Client: The target is an 8-oxo-dGTP diphosphatase from Planctomycetota: MIGVVVREGRFLLIRRSAHVVAPRYYCFPGGGIHPGESEEEALVREFREELAVEVRPIRKIWRSVTPWQVQLSWWSAEIRGETCPTPNPAEVESVHWTTADEMANLPDSLPSNFEFLQAFRNGLIALRVEDAI

The starting binder is a nanobody: QVQLVESGGGLVQPGGSLRLSCAASGFTLNDFFTYWVRQAPGKGPEWLSHMPAYSTEGKYTDSVKGRFTISRDNAKNTLYLQMNSLKPDDTAVYYCVATDPYNPDLEYWGQGTQVTVSS

Structure prediction before any mutation:
Amino acid sequence: MIGVVVREGRFLLIRRSAHVVAPRYYCFPGGGIHPGESEEEALVREFREELAVEVRPIRKIWRSVTPWQVQLSWWSAEIRGETCPTPNPAEVESVHWTTADEMANLPDSLPSNFEFLQAFRNGLIALRVEDAI
Amino acid sequence: QVQLVESGGGLVQPGGSLRLSCAASGFTLNDFFTYWVRQAPGKGPEWLSHMPAYSTEGKYTDSVKGRFTISRDNAKNTLYLQMNSLKPDDTAVYYCVATDPYNPDLEYWGQGTQVTVSS
């Protein structure tokens, strides 16, 4: 499951740590869903674990299926309060706020980033006022 | 079904060279992020090198840059690690790993091949 946080027209991305698979690649925050956990609960837990922030899940904005038949659920979310995302260095090297154009030109990005951008630019994903703070 | 099989490990003297092979079956290596990982006794895994999906360029951690070369032969569906200037500290089990480029948490691991660098 994947979290989409937008502020002032910029998407929250992470750069993965050197100690995990796909090391030092840019991606959206997220991860797997634990047994008995809802998508919303997984989203809150992943942001807490990776970035030390509390998020409020807003809505599921997209679902994609990888060539390997893995379902990805994409949720808009907002960071509660005025806390700044703080990387957990075991999993996250750095935090980045990027425009869609900046994201399209990032080297070392996961292919899911470009799949999201294509869907967003083609109008398949619509971000509403409640999704963008 | 999906399988990665490493070979080419063994005993080698310091300064020597080895070439590891990883034969893949059940999937196309070119479609995956592919990696070499080693684990020495009593240590955590060390991610040495990888090739992105659809790429011909390898990426390396600093400890092996200049000594090790990753490559992929798409016709043979095989990943290679050329290891030169081997040191005793390179002694470990070496694993071939592939991850889904759209969901990196989906990992396929080989069973490993032992490399021992010793006089």

Where is the site?

Consultant: With each chain numbered sequentially, it takes in the target's loop residues A18 to P23, P67, W68, D108 and L110, strand residues R16, Y25, V65, T66, V70 and L72, and helix residues P111, S112 and E115. All structures and outcomes here are computed rather than measured, each effect coming from a comparison of predicted interfaces. Every round edits the parent, meaning the best binder so far.

Client: What's the binding verdict on P52→V in CDR2, with Y102→K and P104→L in CDR3?

Consultant: Unfavorable: weaker predicted binding. Neither the starting design nor this variant has a reliable placement on the target, so contacts can't explain the difference. The start remains the parent.

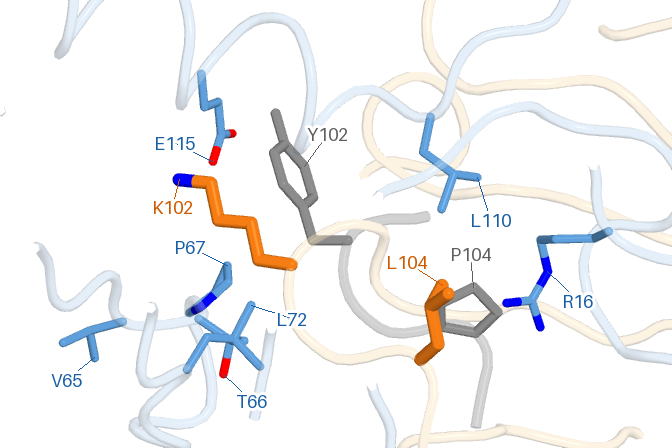
Y102→K and P104→L near target R16, T66, P67, L110 and E115, with old side chains gray, new ones orange and target residues blue. Each close-up shows one of several predicted models, with close polar atoms joined by dashes; the text counts only contacts that most of the models share.

Client: If F32→Y in CDR1, Y102→F and D105→G went in, would the complex be more or less stable?

Consultant: Less stable, as modelled. These add a hydroxyl at 32, remove one at 102 and drop a charge at 105, but the binder still finds no definite position. All three are discarded.

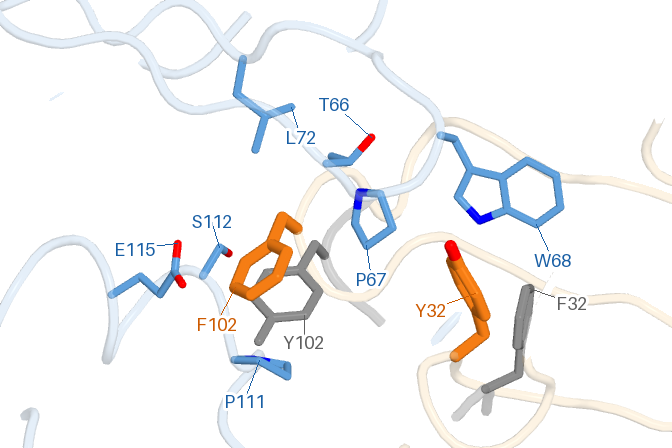
Y102→F and F32→Y near target T66, P67, W68 and P111.

Client: Do T99→S, Y102→L and N103→D, all in CDR3, cost us anything?

Consultant: No, they gain predicted binding, and a credible pose appears. Binder L102 nestles against target T66, P67, P111, S112 and E115, D103 rests on target L72, and S99 just brushes target V21 and W68. Leucine plausibly suits that proline-lined patch, though the swaps come together and share the credit. This becomes the parent.

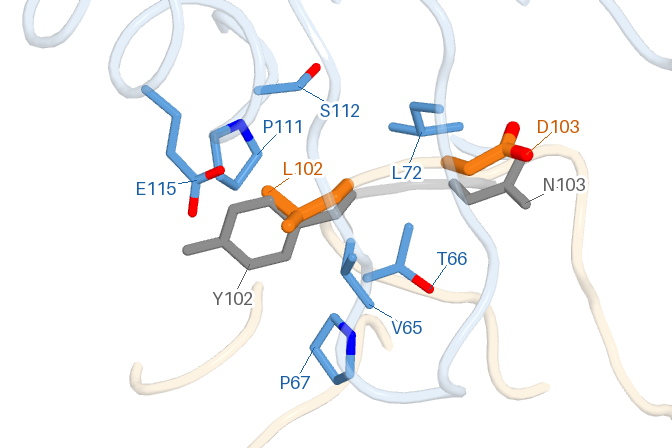
Y102→L and N103→D with target T66, P67, L72, P111, S112 and E115.

Client: Claim: the F33→R variant, in CDR1, and the parent bind about equally. True or false?

Consultant: False; the variant is predicted to bind far worse. The parent's F33 lies against target Y25, L110 and P111, and with arginine the pose becomes uncertain. A charged group is probably a poor substitute for a ring on so hydrophobic a surface. F33 stays.

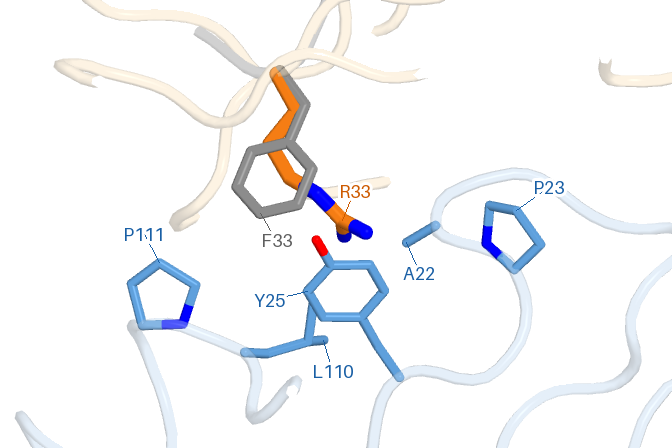
F33→R laid onto the parent's pose, beside target Y25, L110 and P111.

Client: What's the verdict on L102→Y alone?

Consultant: Strongly unfavorable in the prediction. Restoring tyrosine gives up leucine's fit between target P67 and P111, and no dependable pose remains. This isolates leucine as important to the parent, perhaps because the spot accommodates a compact aliphatic group better than a long ring. We keep it.

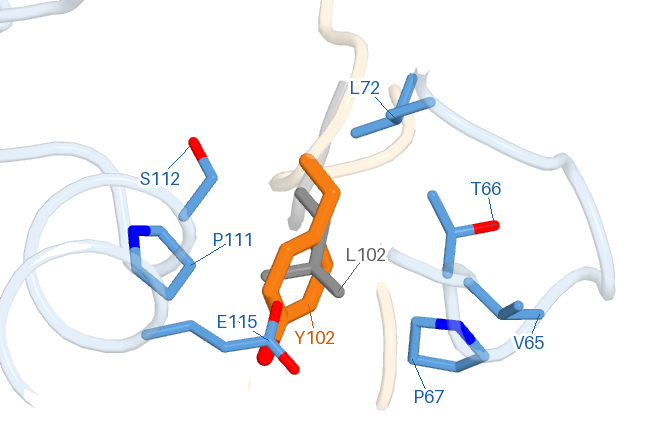
L102→Y with target T66, P67, P111, S112 and E115.

Client: With F32→L, P101→A and L102→Y together, is the complex more or less stable?

Consultant: Less stable, by the prediction, with no clear docking position. In the parent, binder F32 covers target P67 and W68, and binder P101 also leans on P67. Tyrosine at 102 already hurts on its own, so the other swaps can't be judged separately. The parent stands.

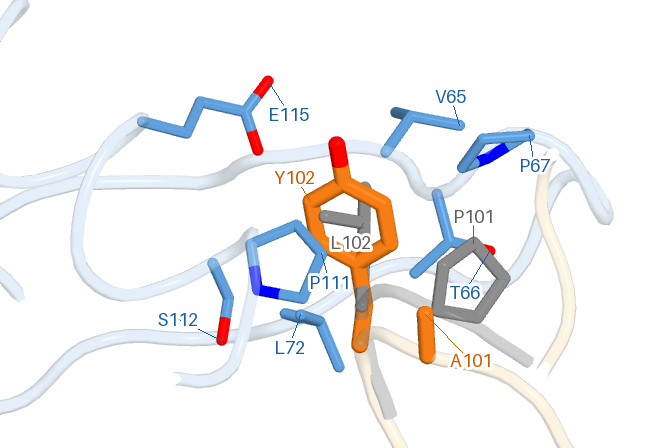
L102→Y and P101→A near target T66, P67 and P111.

Client: Is there a cost to F27→V in CDR1, P52→S and the CDR3 swap D100→S?

Consultant: Yes, predicted binding drops, and the placement turns unreliable. Binder F27 normally contacts target W68, while P52 only grazes target Y25. Binder D100 hydrogen-bonds to target T66 and the backbone of W68. Serine may be too short to do both, but the smaller side chain at 27 could matter too. None is retained.

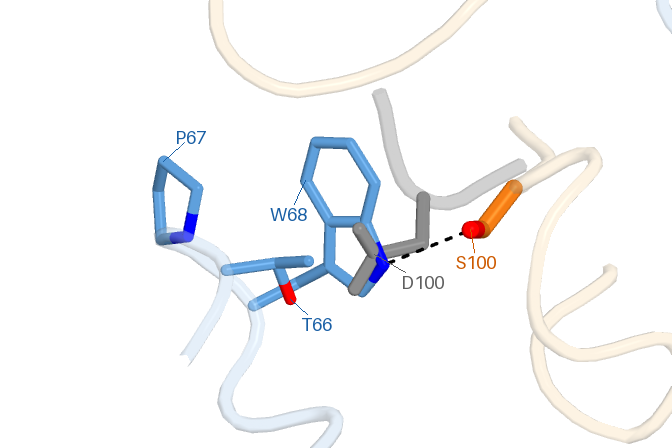
D100→S beside target T66, P67 and W68.

Client: True or false: with S99→V and Y108→F in CDR3, binding is about the same?

Consultant: False; modelled binding is much weaker, without a trustworthy pose. The parent's S99 scarcely reaches target V21 and W68, and its Y108 sits against W68. Valine might crowd the base of the loop, or the tyrosine hydroxyl might matter, but the contacts don't settle it. Both swaps are dropped.

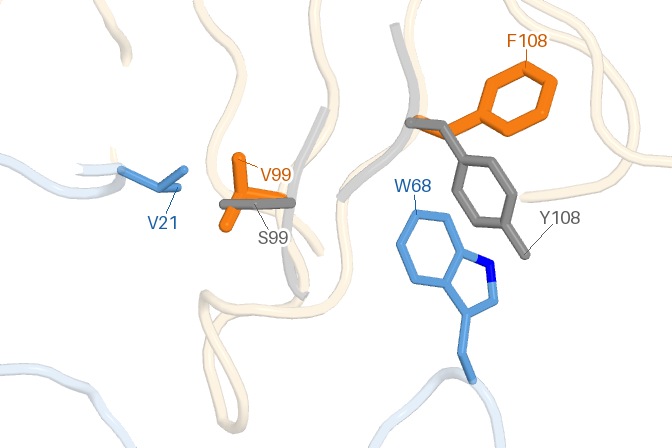
Y108→F and S99→V near target V21 and W68.

Client: What's the verdict on Y54→G in CDR2 with L106→M?

Consultant: Very favorable: much stronger predicted binding. Binder position 54 has no persistent target contact before or after. M106 touches target W68 and V70, as leucine does, and binder D103 now reaches V70 too. Flexible methionine may fit more closely, or glycine may relax CDR2; the two can't be separated. Both enter the parent.

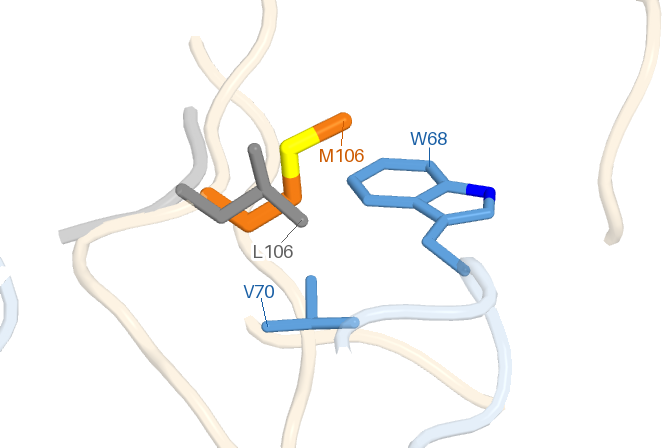
L106→M against target W68 and V70.

Client: Would F32→I make the complex more or less stable?

Consultant: Far less stable, in the model. The binder gives up the ring that spans target P67 and W68, and its position is no longer well defined. Isoleucine is also hydrophobic, which suggests that the ring's flat shape and reach matter. F32 stays.

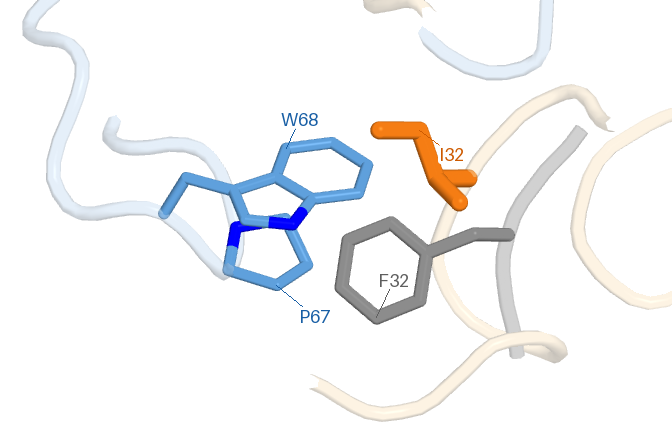
F32→I beside target P67 and W68.

Client: Do F27→L and D100→G cost us any binding?

Consultant: Yes, a great deal is predicted to go, along with any reliable pose. Leucine replaces a ring that meets target W68, and glycine has no side chain to make aspartate's hydrogen bonds to target T66 and the W68 backbone. Either could be responsible, and neither goes forward.

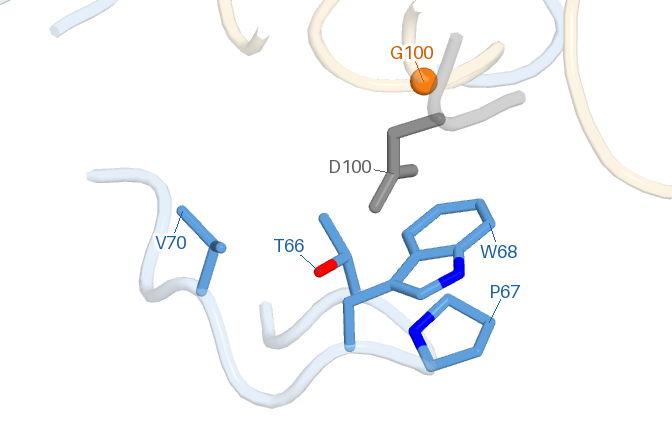
D100→G with target T66, P67, W68 and V70.

Client: Claim: L102→F with Y108→W binds about as well as the parent. True or false?

Consultant: False; it is expected to bind far worse. Binder F102 keeps leucine's neighbors but lacks the backbone hydrogen bond that L102 makes to target S112 in this parent. Binder W108 has no lasting contact where tyrosine meets target W68. Binder V2 also leaves target W68, F32 leaves target P67, and F33 trades target P111 for A22 and L110. The larger rings seem to shift the whole binder, so the parent is unchanged.

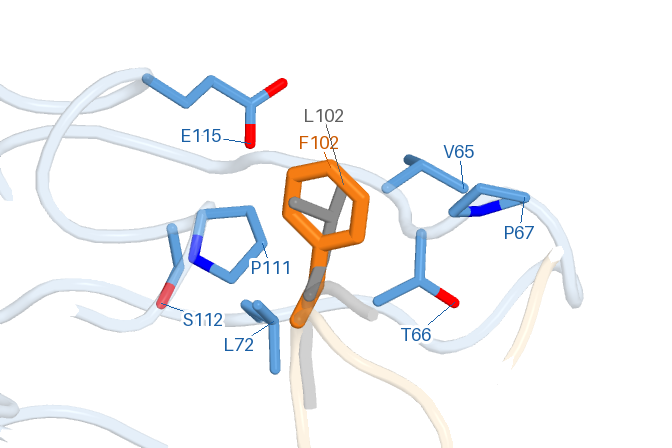
L102→F among target T66, P67, P111, S112 and E115.

Client: And the verdict on F32→V?

Consultant: Unfavorable: far weaker computed binding. Binder V32 still touches target W68 but misses P67, and binder D103 loses target V70. New contacts from binder F33 to target A22 and binder H50 to target P23 don't compensate. As with isoleucine, a branched side chain seems unable to replace the ring. We keep F32.

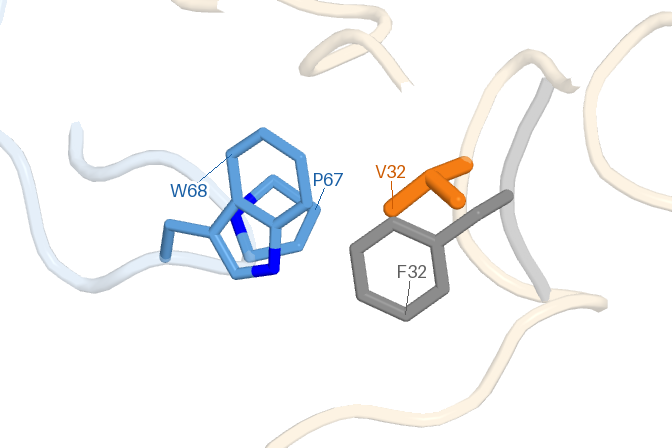
F32→V next to target P67 and W68.

Client: If E107→A went into CDR3, would the complex be more or less stable?

Consultant: More stable, according to the prediction. Binder E107 presses against target V21, whereas alanine only skims target W68. With so little new contact, the likely benefit is taking a negative charge away from a nonpolar neighbor. A107 joins the parent.

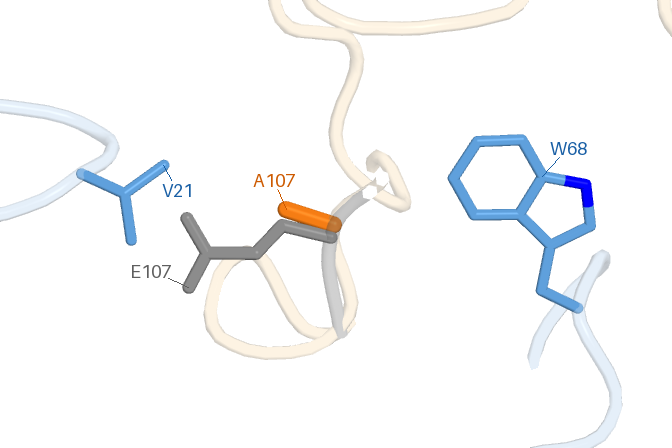
E107→A near target V21 and W68.

Client: Does H50→R in CDR2, together with P104→Y, cost us anything?

Consultant: Yes, predicted binding falls sharply and the docking becomes doubtful. The parent's H50 both touches and hydrogen-bonds to target Y25, while its P104 tucks against target V21, A22 and L110. Both replacements are larger and may not fit, and losing proline could loosen CDR3. Neither is kept.

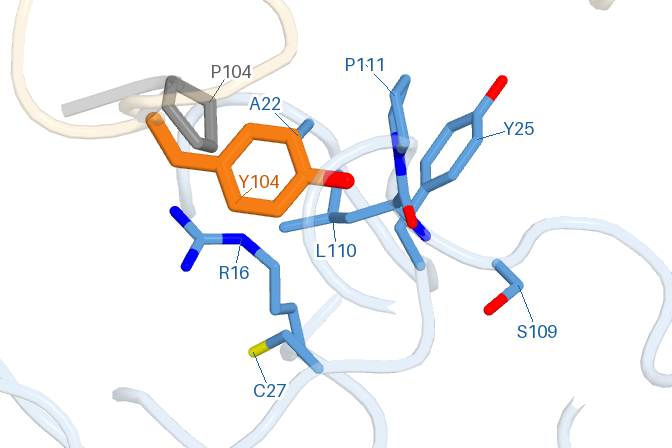
P104→Y laid onto the parent's pose, near target R16, A22, Y25 and L110.

Client: True or false: Y35→L in CDR1, K59→R in CDR2 and P101→M leave binding about equal?

Consultant: False; the modelled variant binds much more weakly and has no settled position. Binder Y35 lies on target V21 and A22 and hydrogen-bonds to the A22 backbone, which a leucine side chain cannot do. Binder K59's salt bridge to target D108 and P101's contact with target P67 are also at stake, so the cause is unresolved. The parent stands.

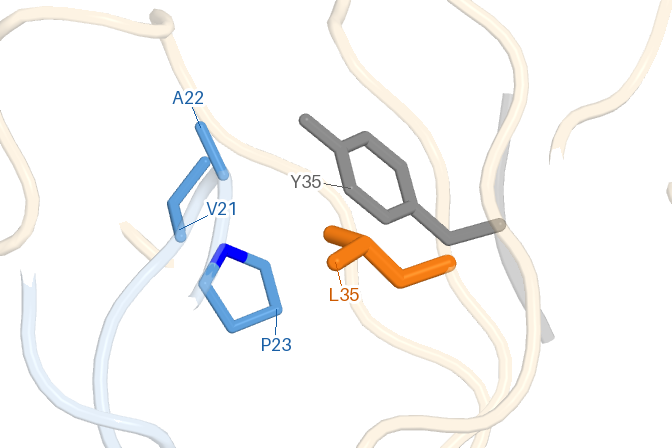
Y35→L beside target V21, A22 and P23.

Client: What's the verdict on K59→R, P104→M and D105→W?

Consultant: Unfavorable, with much weaker binding predicted. Binder R59 keeps the salt bridge to target D108 and adds a hydrogen bond to target Y25. Binder M104 loses target V21 but gains a backbone hydrogen bond to target R16. Binder W105 reaches target G30 and G31, giving up aspartate's salt bridge to R16. Meanwhile binder F32 and P101 leave target P67, and L102 loses its bond to target S112. The new contacts apparently don't repay those losses, and the swaps are set aside.

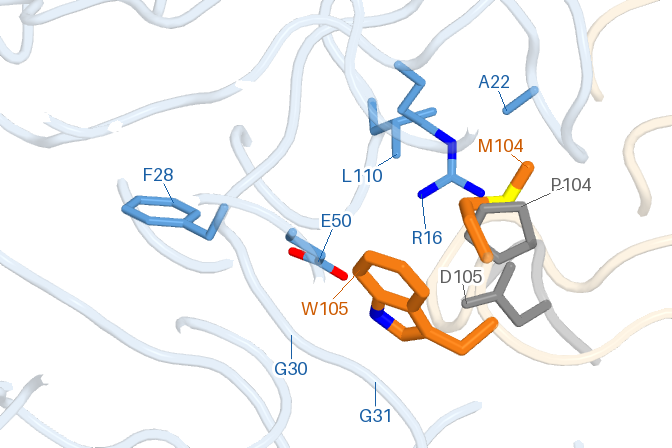
D105→W and P104→M with target R16, A22, G30, G31 and L110.

Client: With D100→N and L102→Y, is the complex more or less stable?

Consultant: Much less stable, as computed. Binder N100 still touches target W68 but makes neither of aspartate's hydrogen bonds. Binder Y102 gains a hydrogen bond to target E115 and loses the backbone one to target S112, while binder V2 and F27 come off target W68 and F32 off P67. The charge at 100 may matter, though tyrosine at 102 is harmful alone in an earlier parent. Neither swap is adopted.

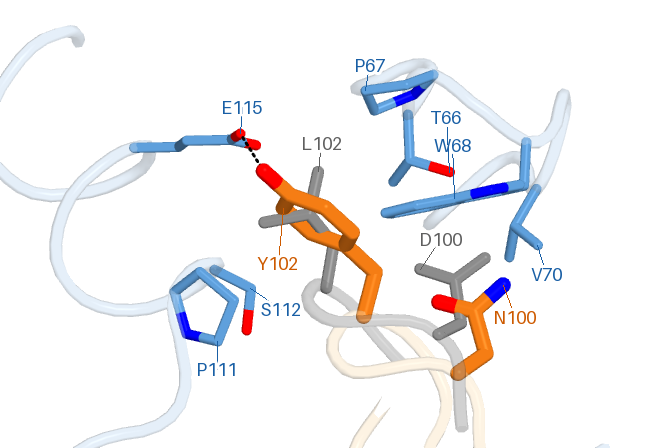
L102→Y and D100→N with target T66, P67, W68, S112 and E115.

Client: Which design comes out best overall?

Consultant: The one carrying Y54→G, T99→S, Y102→L, N103→D, L106→M and E107→A. It has a confidently modelled interface and is predicted to bind far better than the start: QVQLVESGGGLVQPGGSLRLSCAASGFTLNDFFTYWVRQAPGKGPEWLSHMPAGSTEGKYTDSVKGRFTISRDNAKNTLYLQMNSLKPDDTAVYYCVASDPLDPDMAYWGQGTQVTVSS

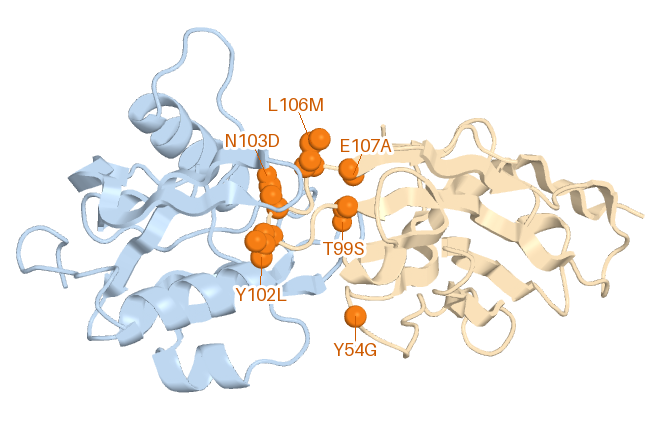
The final complex, with the target pale blue, the binder pale orange and side chains that differ from the start as orange spheres.

Client: So what does this target want from a binder?

Consultant: The predictions favor close, mostly hydrophobic cover of target P67 and W68, supplied by binder V2, F27, F32, P101, M106 and Y108. Single swaps give the clearest preferences: phenylalanine at 32, phenylalanine over arginine at 33 against target Y25 and P111, leucine over tyrosine at 102 between target P67 and P111, and alanine over glutamate at 107. Binder Y35, W47 and P104 share the target's H19 to A22 loop.

The polar anchors have less direct support, since they only change in combination. They are binder D100 to target T66 and W68, Y35 to target A22 and H50 to target Y25, plus salt bridges from binder K59 to target D108 and binder D105 to target R16.

The predictions argue against rings at 102, smaller aliphatic side chains at 32, charges pressed onto the nonpolar surfaces beside 33 and 107, and new contacts that come at the expense of the grip on target P67 and W68.